The target is a host attachment protein from Acetobacteraceae.

Target sequence: MPKKRPVVWVAIADGEHARVVAPTAVRHQFATRIAIDSVTAHKRAAELGGDRPGRVFESATTARHAVVPKNDPHELAKRKFVSEVARTLNEHAQQNAFDRLVLVAPSRTLHDLREELGPQAAAKVVGMVAKDLTGVKDNELPPHLAEWWVPPPGEFP

Starting minibinder sequence: MSIYQEVAAEVEKLKSVKDLEKYAKKLAKKLKKALKKAKGYDSLEYIRAYNAVYLFMEKVKEFGSEAEEVREYMKSVWYAQ

Computed backbone of the complex, before any changes:
Amino acid sequence: MPKKRPVVWVAIADGEHARVVAPTAVRHQFATRIAIDSVTAHKRAAELGGDRPGRVFESATTARHAVVPKNDPHELAKRKFVSEVARTLNEHAQQNAFDRLVLVAPSRTLHDLREELGPQAAAKVVGMVAKDLTGVKDNELPPHLAEWWVPPPGEFP
Amino acid sequence: MSIYQEVAAEVEKLKSVKDLEKYAKKLAKKLKKALKKAKGYDSLEYIRAYNAVYLFMEKVKEFGSEAEEVREYMKSVWYAQ
């Protein structure tokens, strides 16, 4: 067997979109391995929820709306999405799908991901980037990831 | 701060061939230290050193043939490791 290089996964997420990319055999190239978005997560939640909400039109009659809402539904959905991303990473870590993990997300999302990573995935985290790169094309990723990946060795850079 | 981050912070400040020449000598010293501790091509130390030199060489390319001696110097430094 040739010398085995460590498998590097980069999880790129925000509260609505996530993907995992990995280097390819082509120099300076990443390819998407897994893609998840909030539409998929909301669809699965709706499938589990049972009946549709029935009270729509009468709730506006009370003057007691001064109470600060405890949770914003959009923020809850983003948090649930981040939990789904963590679950996916944990499952693949248990299967030894990767040797090194880099997390790329806004600071809040990074915090939430870190909180939910299991010990196998957490032990493989080698770096974190506090940026939202979900909108960056795969071919534009290399300069953002230079600290954790190098093309095959042997030549002058 | 890694050798890569150090180069990234400095490379846009290099405005002339003379700036490149001075920085190349600094980079050569940093490279020697970083590669002395690298444990193979997949170590993070090697990865960061490789990409630090790559980043510097991308800046050197902007100066064309006037920077040829800088390119040759860095190549000799790299292969001497």

Nothing here is measured at the bench; all structures and binding outcomes are computed predictions.

The starting design serves as the template, meaning the best design so far, and receives Q5R, N51I and M74Q. Binder Q5 hydrogen-bonds to target E147, N51 in helix 3 to the backbone of target A146 and W149, and M74 rests against target F156. Relative to the template, predicted binding deteriorates sharply. No reliable bound arrangement emerges. Isoleucine cannot make the side-chain hydrogen bonds of N51, a plausible cause, though the other replacements may contribute.

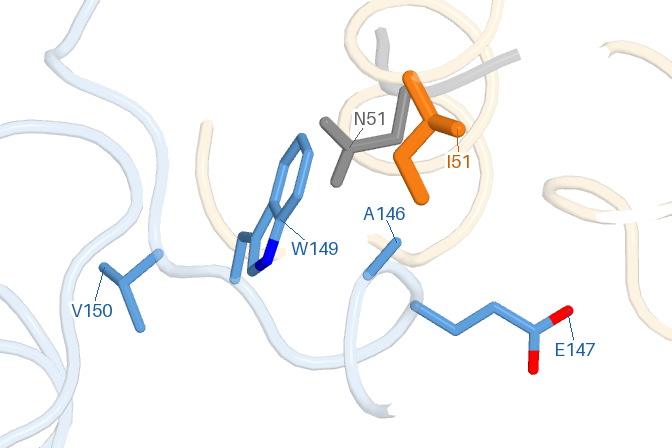
N51I is shown near target A146, E147, W149 and V150, with the old side chain gray, the new one orange and target residues blue. The close-ups each come from a single predicted structure, whose polar contacts are dashed; the text goes by what most predictions agree on, which may be fewer bonds.

Next come D42Q and Y54R. Binder loop residue D42 forms a salt bridge with target R5 and touches P6, while Y54 lies against target H28 and P157. For this variant, predicted affinity falls. Q42 trades the salt bridge for a hydrogen bond to the target's K4 backbone, and R54 keeps H28 but loses P157. Losing either the charge pairing or the ring against proline could explain the decline.

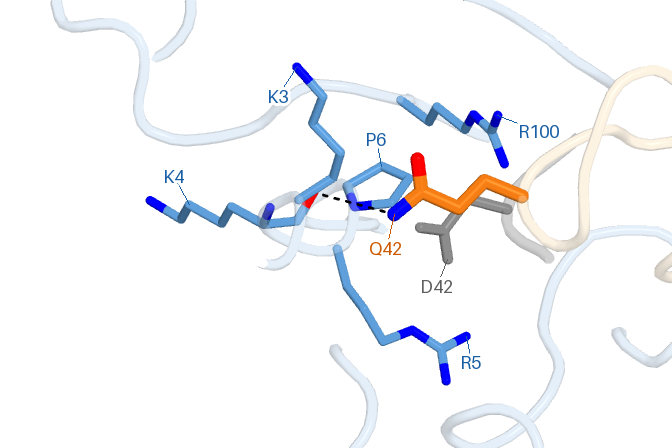
D42Q is shown with target K3, K4, R5, P6 and R100.

I47L, Y50W and N51D all alter helix 3. Binder I47 packs against target W148, W149 and V150; Y50 hydrogen-bonds to target R27 and touches V150, P151 and P157; N51 bonds to the target backbone. The variant's affinity is expected to sink far below the template's. It cannot be placed with confidence. Aspartate lacks asparagine's hydrogen-bond donor and tryptophan may crowd the site, but these effects cannot be separated.

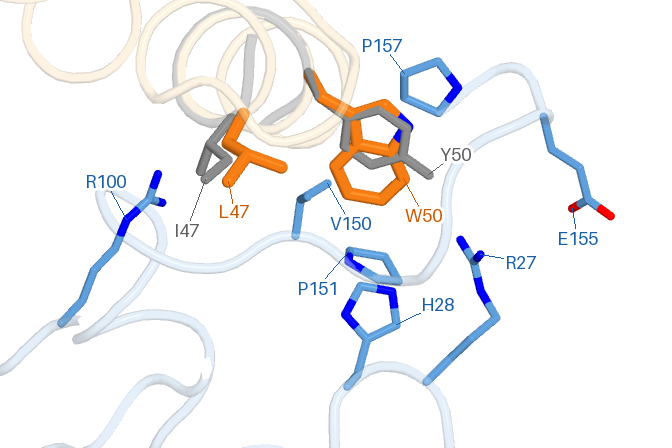
Y50W and I47L are laid onto the template's pose near target R27, V150, P151 and P157.

Y46F accompanies N51M. Binder Y46 only grazes target V150 and P153, whereas N51 bonds to the backbone of target A146 and W149. Modelled binding deteriorates greatly against the template. There is no dependable complex to inspect. Since Y46 is peripheral, the likelier cause is exchanging the N51 amide for a nonpolar chain.

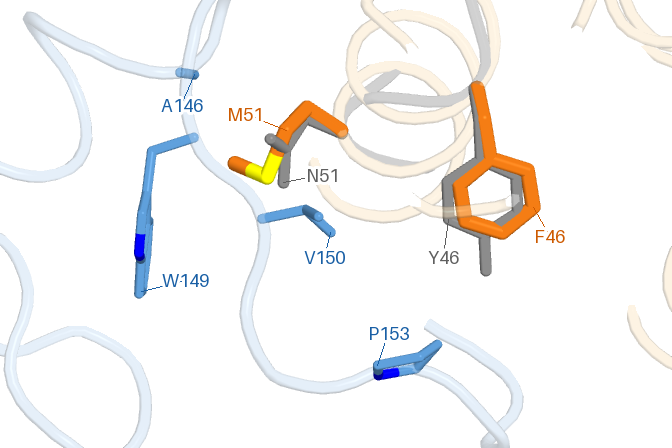
N51M and Y46F are laid onto the template's pose beside target A146, W149, V150 and P153.

Y41W and Y50F change two aromatics. Binder Y41, in a loop, touches only target P153; Y50 hydrogen-bonds to target R27 and meets V150, P151 and P157. For this variant, predicted affinity rises, and it becomes the template. W41 spreads across target K3, K4, R5, P6, V150 and P153. F50 gives up the R27 bond and lies against target P151, E155, F156 and P157, while binder D42 switches its salt bridge to target K3. The indole's broader packing may drive the gain, though neither replacement is tested alone.

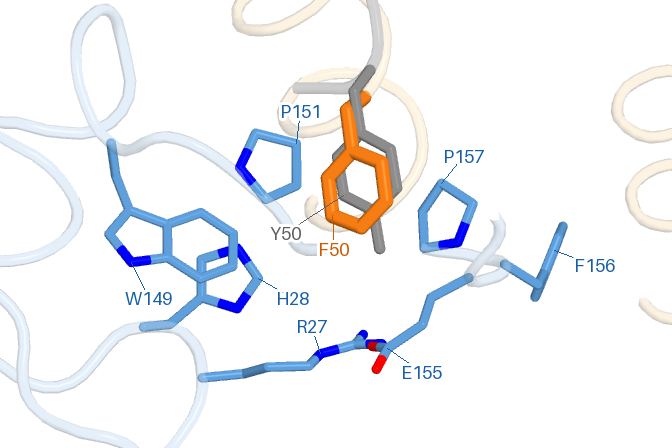
Y50F is shown among target R27, P151, E155, F156 and P157.

The template, now carrying W41 and F50, receives I47Y and F50I. Binder I47 contacts target W148 and V150, and F50 sits against target P151 and E155 through P157. The variant's affinity is predicted to sink far below the template's. Its placement on the target is unresolved. Tyrosine may be too bulky at 47, or branched isoleucine may fit poorly at 50.

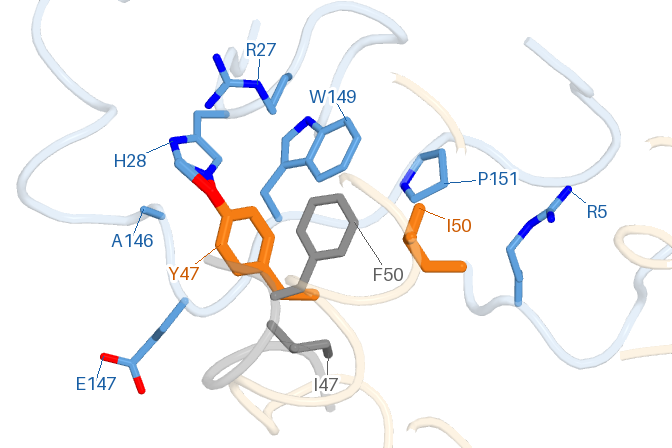
I47Y and F50I are shown with target R27, H28, E147, W149 and P151.

Y4M, F50Y and Y54F go in together. Binder Y4, in helix 1, covers target A146 and E147; F50 meets the target's C-terminal tail; Y54 touches target H28 and P157. Relative to the template, computed binding deteriorates markedly. M4 keeps the same partners, Y50 retains P151 and P157 but loses E155 and F156, and F54 adds target R27. Reduced tail packing or the missing ring at position 4 may matter, but these modest shifts hardly explain so large a drop.

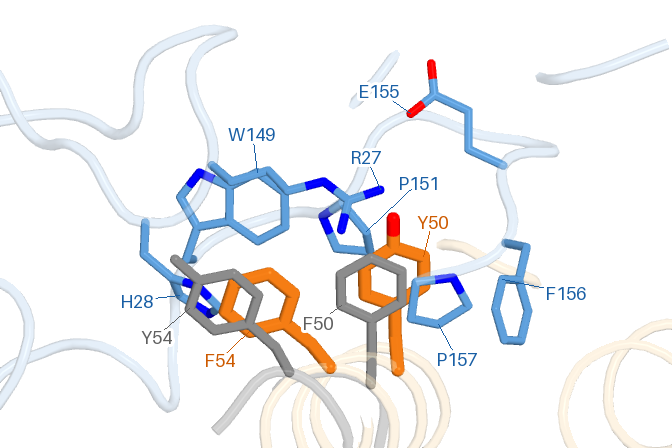
F50Y and Y54F are shown with target R27, H28, P151, F156 and P157.

W41Q is paired with N51D. Binder W41 spans target K3 through P6, V150 and P153; in this template, N51 hydrogen-bonds to target H28 and the A146 backbone. For this variant, predicted affinity falls steeply. No convincing binding mode is found. Both the loss of a broad ring and a negative charge near backbone carbonyls could be costly.

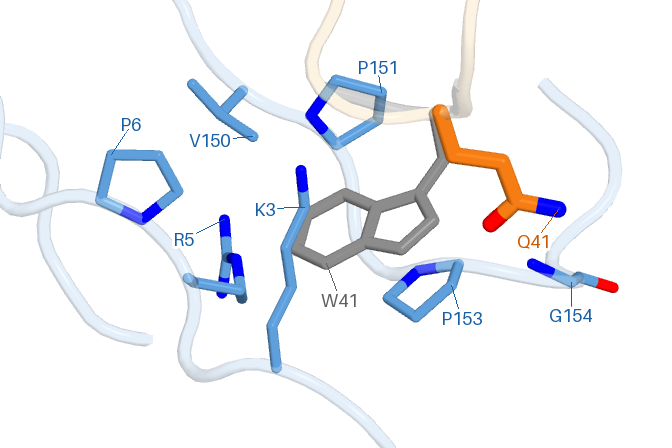
W41Q is laid onto the template's pose near target K3, R5, P6, V150 and P153.

R48A and N51H follow. Binder R48 forms a salt bridge with target E147, one helical turn from N51 and its bonds to target H28 and A146. The variant's affinity is expected to sink below the template's. A48 makes no lasting contact, though H51 hydrogen-bonds to target H28 and the A146 and W149 backbone. Binder S2, Y4 and I47 lose contacts with target E147, A146 and W148, respectively, suggesting that the larger histidine or the missing arginine unsettles the surrounding patch.

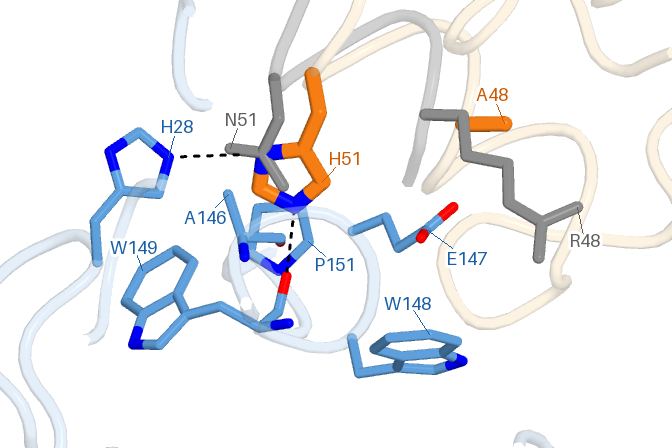
N51H and R48A are shown with target H28, A146, E147, W148 and W149.

W78V and Y79K alter helix 4. Both original binder rings lean on target F156, and W78 also meets target P157. Predicted binding deteriorates severely relative to the template. The variant finds no trustworthy docking position, perhaps because the target's tail loses much of its aromatic support.

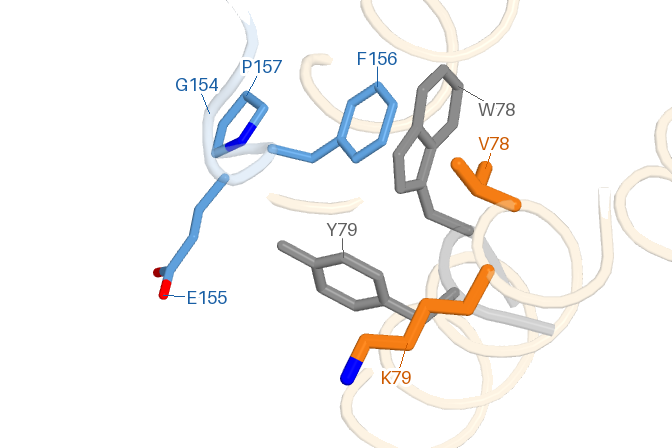
W78V and Y79K are shown beside target G154, E155, F156 and P157.

S2N comes with I47Q. Binder S2, near the N-terminus, hydrogen-bonds to target E147, and I47 packs against target W148 and V150. For this variant, modelled affinity rises, and both replacements enter the template. N2 preserves the E147 bond. Q47 hydrogen-bonds to target R100 and the E147 backbone while packing against W148, W149 and P151, although binder R48 loses its salt bridge. Glutamine seems the likelier contributor, since it can satisfy polar groups that isoleucine cannot.

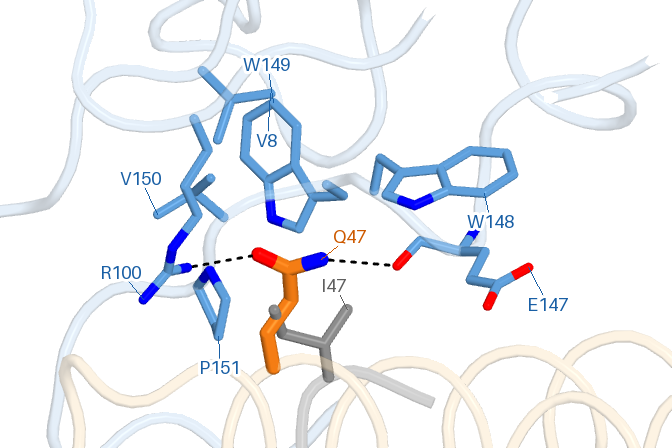
I47Q is shown among target R100, E147, W148, W149 and P151.

Y46W and V53F enlarge two helix 3 side chains. Binder Y46 now touches target P151, and V53 sits against target F156 and P157. The variant's affinity is predicted to sink far below the template's. No credible complex results. Crowding of the target's tail by either larger residue is a reasonable guess.

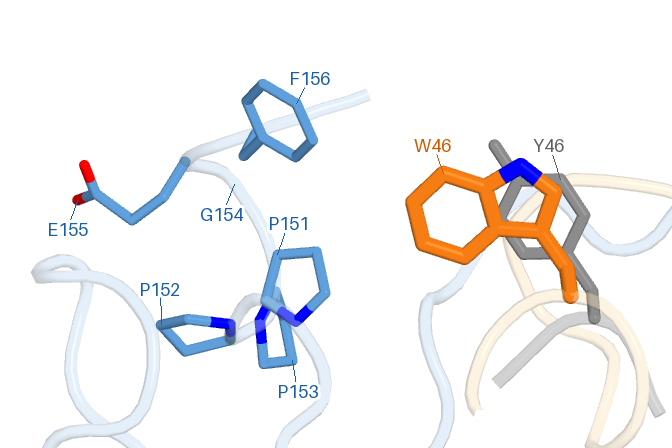
Y46W is shown beside target P151 through F156.

Y79K returns, with Q81N. Binder Y79 packs against target F156 and hydrogen-bonds to its backbone; terminal Q81 has no stable partner. Predicted binding persists essentially unchanged, and the template is kept. Neither new residue holds on to the target. Y79 therefore appears dispensable, which points to W78V, alone or in combination, as the cause of the earlier helix 4 loss.

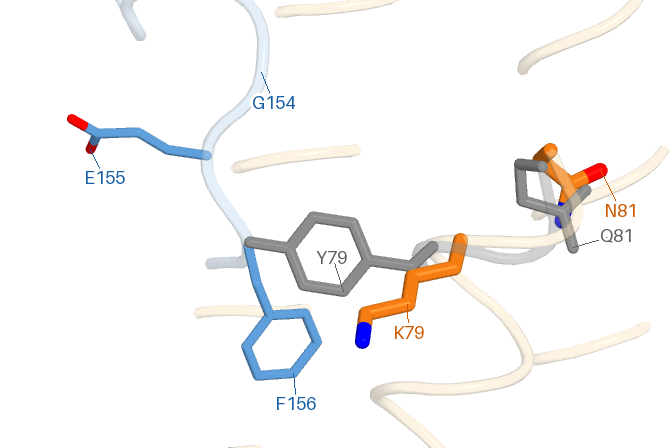
Y79K and Q81N are shown with target G154, E155 and F156.

R48Q is combined with N51Q. Binder R48 now only brushes target V126 and E147, while N51 hydrogen-bonds to the backbone of target A146, E147 and W149. For this variant, computed affinity falls. Q48 has no persistent contact. Q51 bonds to target H28 but, of the backbone bonds, keeps only that to W149. Its extra methylene probably puts the amide out of register with this stretch.

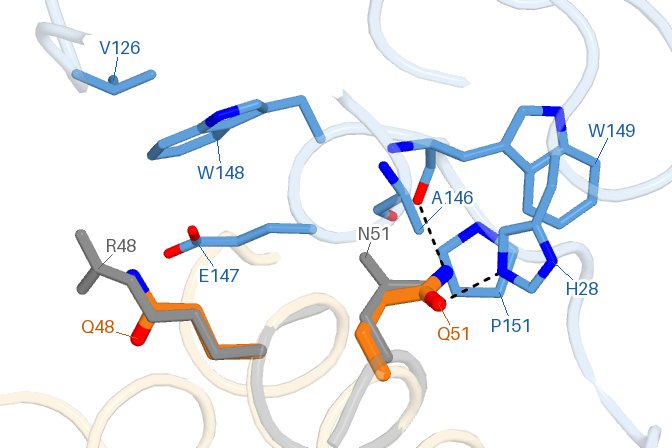
N51Q and R48Q are shown with target H28, V126, A146, E147 and W149.

S43T joins F50Y and Y54F. Binder loop residue S43 skims target R100, F50 lies against the target's tail, and Y54 touches target H28 and A146. The variant's affinity is expected to stay about level with the template's, and nothing is carried forward. T43 remains marginal, Y50 keeps the tail contacts and adds target H28 and W149, and F54 meets target H28 and P157. The aromatic swaps seem tolerable here, casting suspicion on Y4M in the earlier variant, although the template has since changed.

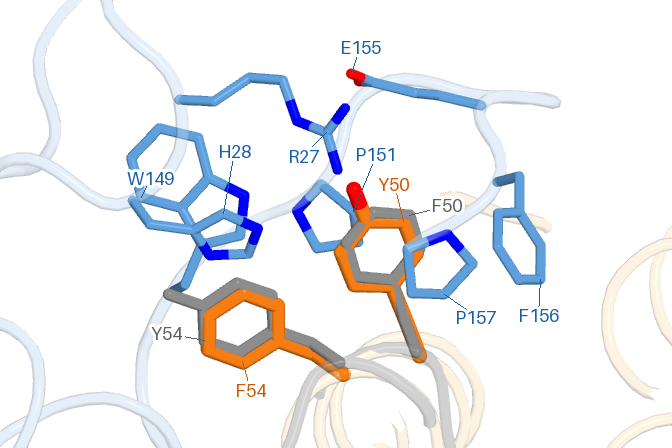
F50Y and Y54F are shown among target H28, W149, P151, F156 and P157.

Q47M is tried with F50Y. Binder Q47 hydrogen-bonds to target R100 and the E147 backbone, and F50 contacts target P151 and E155 through P157. Relative to the template, predicted binding deteriorates. M47 still touches target W148 and P151 but makes no hydrogen bonds; Y50 bonds to target R27 and meets P151, P152 and P157. Because this template tolerates F50Y in other company, the missing glutamine amide is the more probable cause.

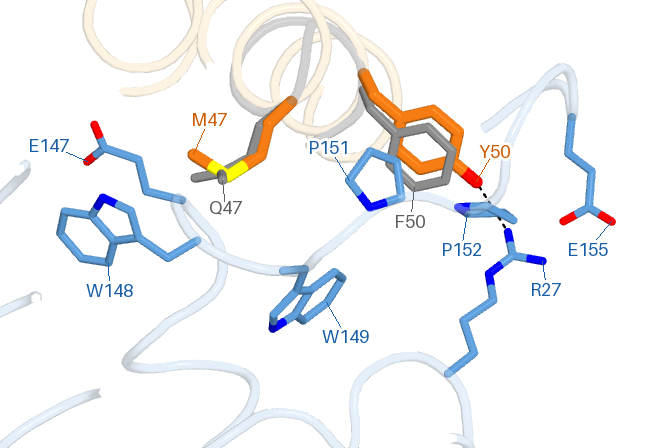
F50Y and Q47M are shown with target R27, E147, W148, P151 and P152.

K39R and F50L are next. Binder K39, in a loop, scarcely reaches target K3, while F50 supports target P151, E155, F156 and P157. For this variant, predicted affinity falls sharply. R39 stays peripheral and L50 keeps only P151, which binder Y46 and Q47 both lose. Leucine may disturb how the tail settles across neighboring binder residues.

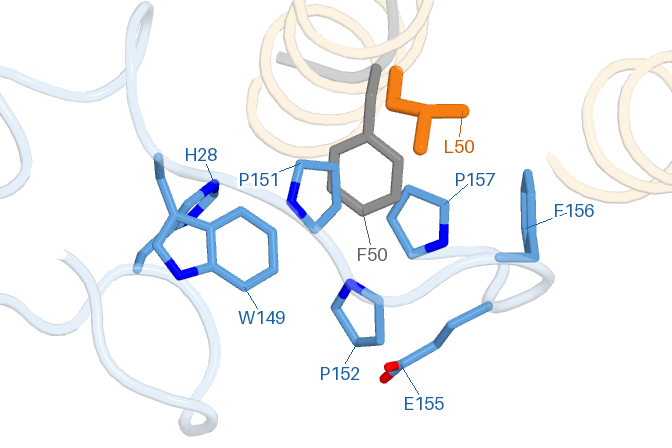
F50L is shown with target H28, W149, P151, E155, F156 and P157.

R48I accompanies F50S. Binder R48 makes only glancing contact with target V126 and E147, and F50 lies along the target's tail. The variant's affinity is predicted to stay roughly level, so the template stands. I48 has no regular partner, S50 touches only target P151, and binder Q5 gains a hydrogen bond to target E147. Serine sheds the same tail contacts as leucine, so losing the ring cannot alone explain the leucine result. Binder Y46 and Q47 keep target P151 here, which may help, but the contacts leave the difference unsettled.

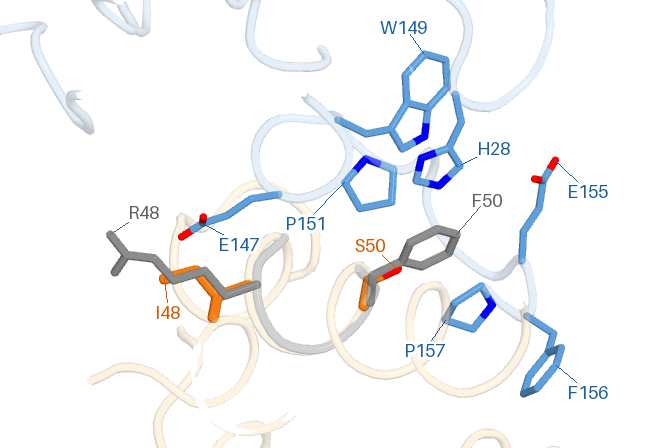
F50S and R48I are shown with target E147, P151, E155, F156 and P157.

Y4F, L55I and Q81N go in together. Binder Y4 rests on target A146 and E147; neither L55, in helix 3, nor Q81 engages the target consistently. Predicted binding improves, and this variant becomes the template. F4 keeps the same partners, I55 just reaches target A146, N81 stays free, and binder R48 regains its salt bridge with target E147. Slightly better seating around A146 and E147 is possible, but no single replacement can be credited.

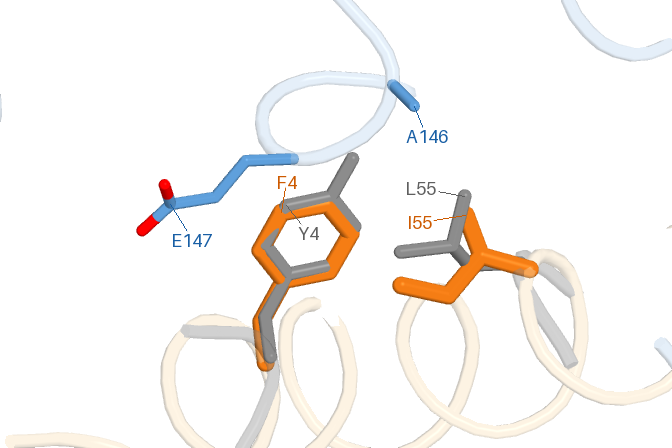
Y4F and L55I are shown beside target A146 and E147.

This variant is the best overall, carrying S2N, Y4F, Y41W, I47Q, Y50F, L55I and Q81N. Its predicted binding is far better than the starting design's, and its interface is modelled with confidence.

Final sequence: MNIFQEVAAEVEKLKSVKDLEKYAKKLAKKLKKALKKAKGWDSLEYQRAFNAVYIFMEKVKEFGSEAEEVREYMKSVWYAN

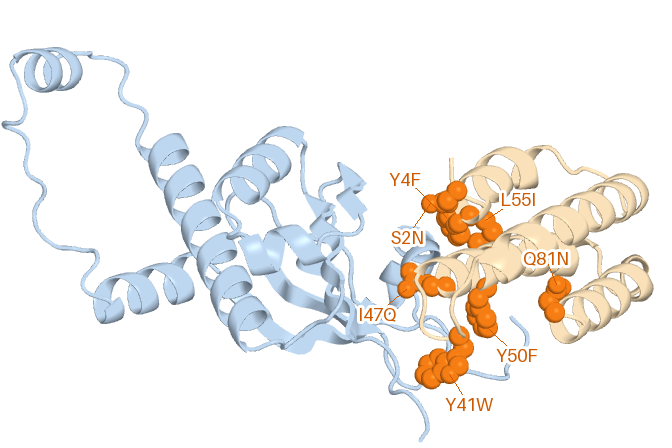
The whole final complex is shown with the target pale blue, the binder pale orange and side chains that differ from the start as orange spheres.

The predictions favor a binder that meets the target's A146 to W149 backbone with well-placed amides. N51 is the clearest case: every variant replacing it fares worse, even with glutamine, though each also carries other replacements. Binder Q47 adds a backbone bond and reaches target R100. Around these, binder F4 covers target A146 and E147, while N2 and the apparently replaceable R48 give E147 polar partners.

They also favor broad aromatic packing against the target's two ends. Binder W41 bridges target K3, R5 and P153, with acidic D42 pairing with the basic N-terminal segment. Binder W78 and compact V53 support target F156 and P157, joined at F156 by M57, M74 and K75; Y79 seems less important. Phenylalanine suits binder position 50, although tyrosine and serine are tolerated in some combinations, and an aromatic at 54 suits target H28. With the caution that replacements always come in groups, the predictions argue against removing the amides at 47 and 51, the charge at 42 or the rings at 4, 41 and 78, against enlarging 46 and 53 together, and against leucine, isoleucine or tryptophan at 50.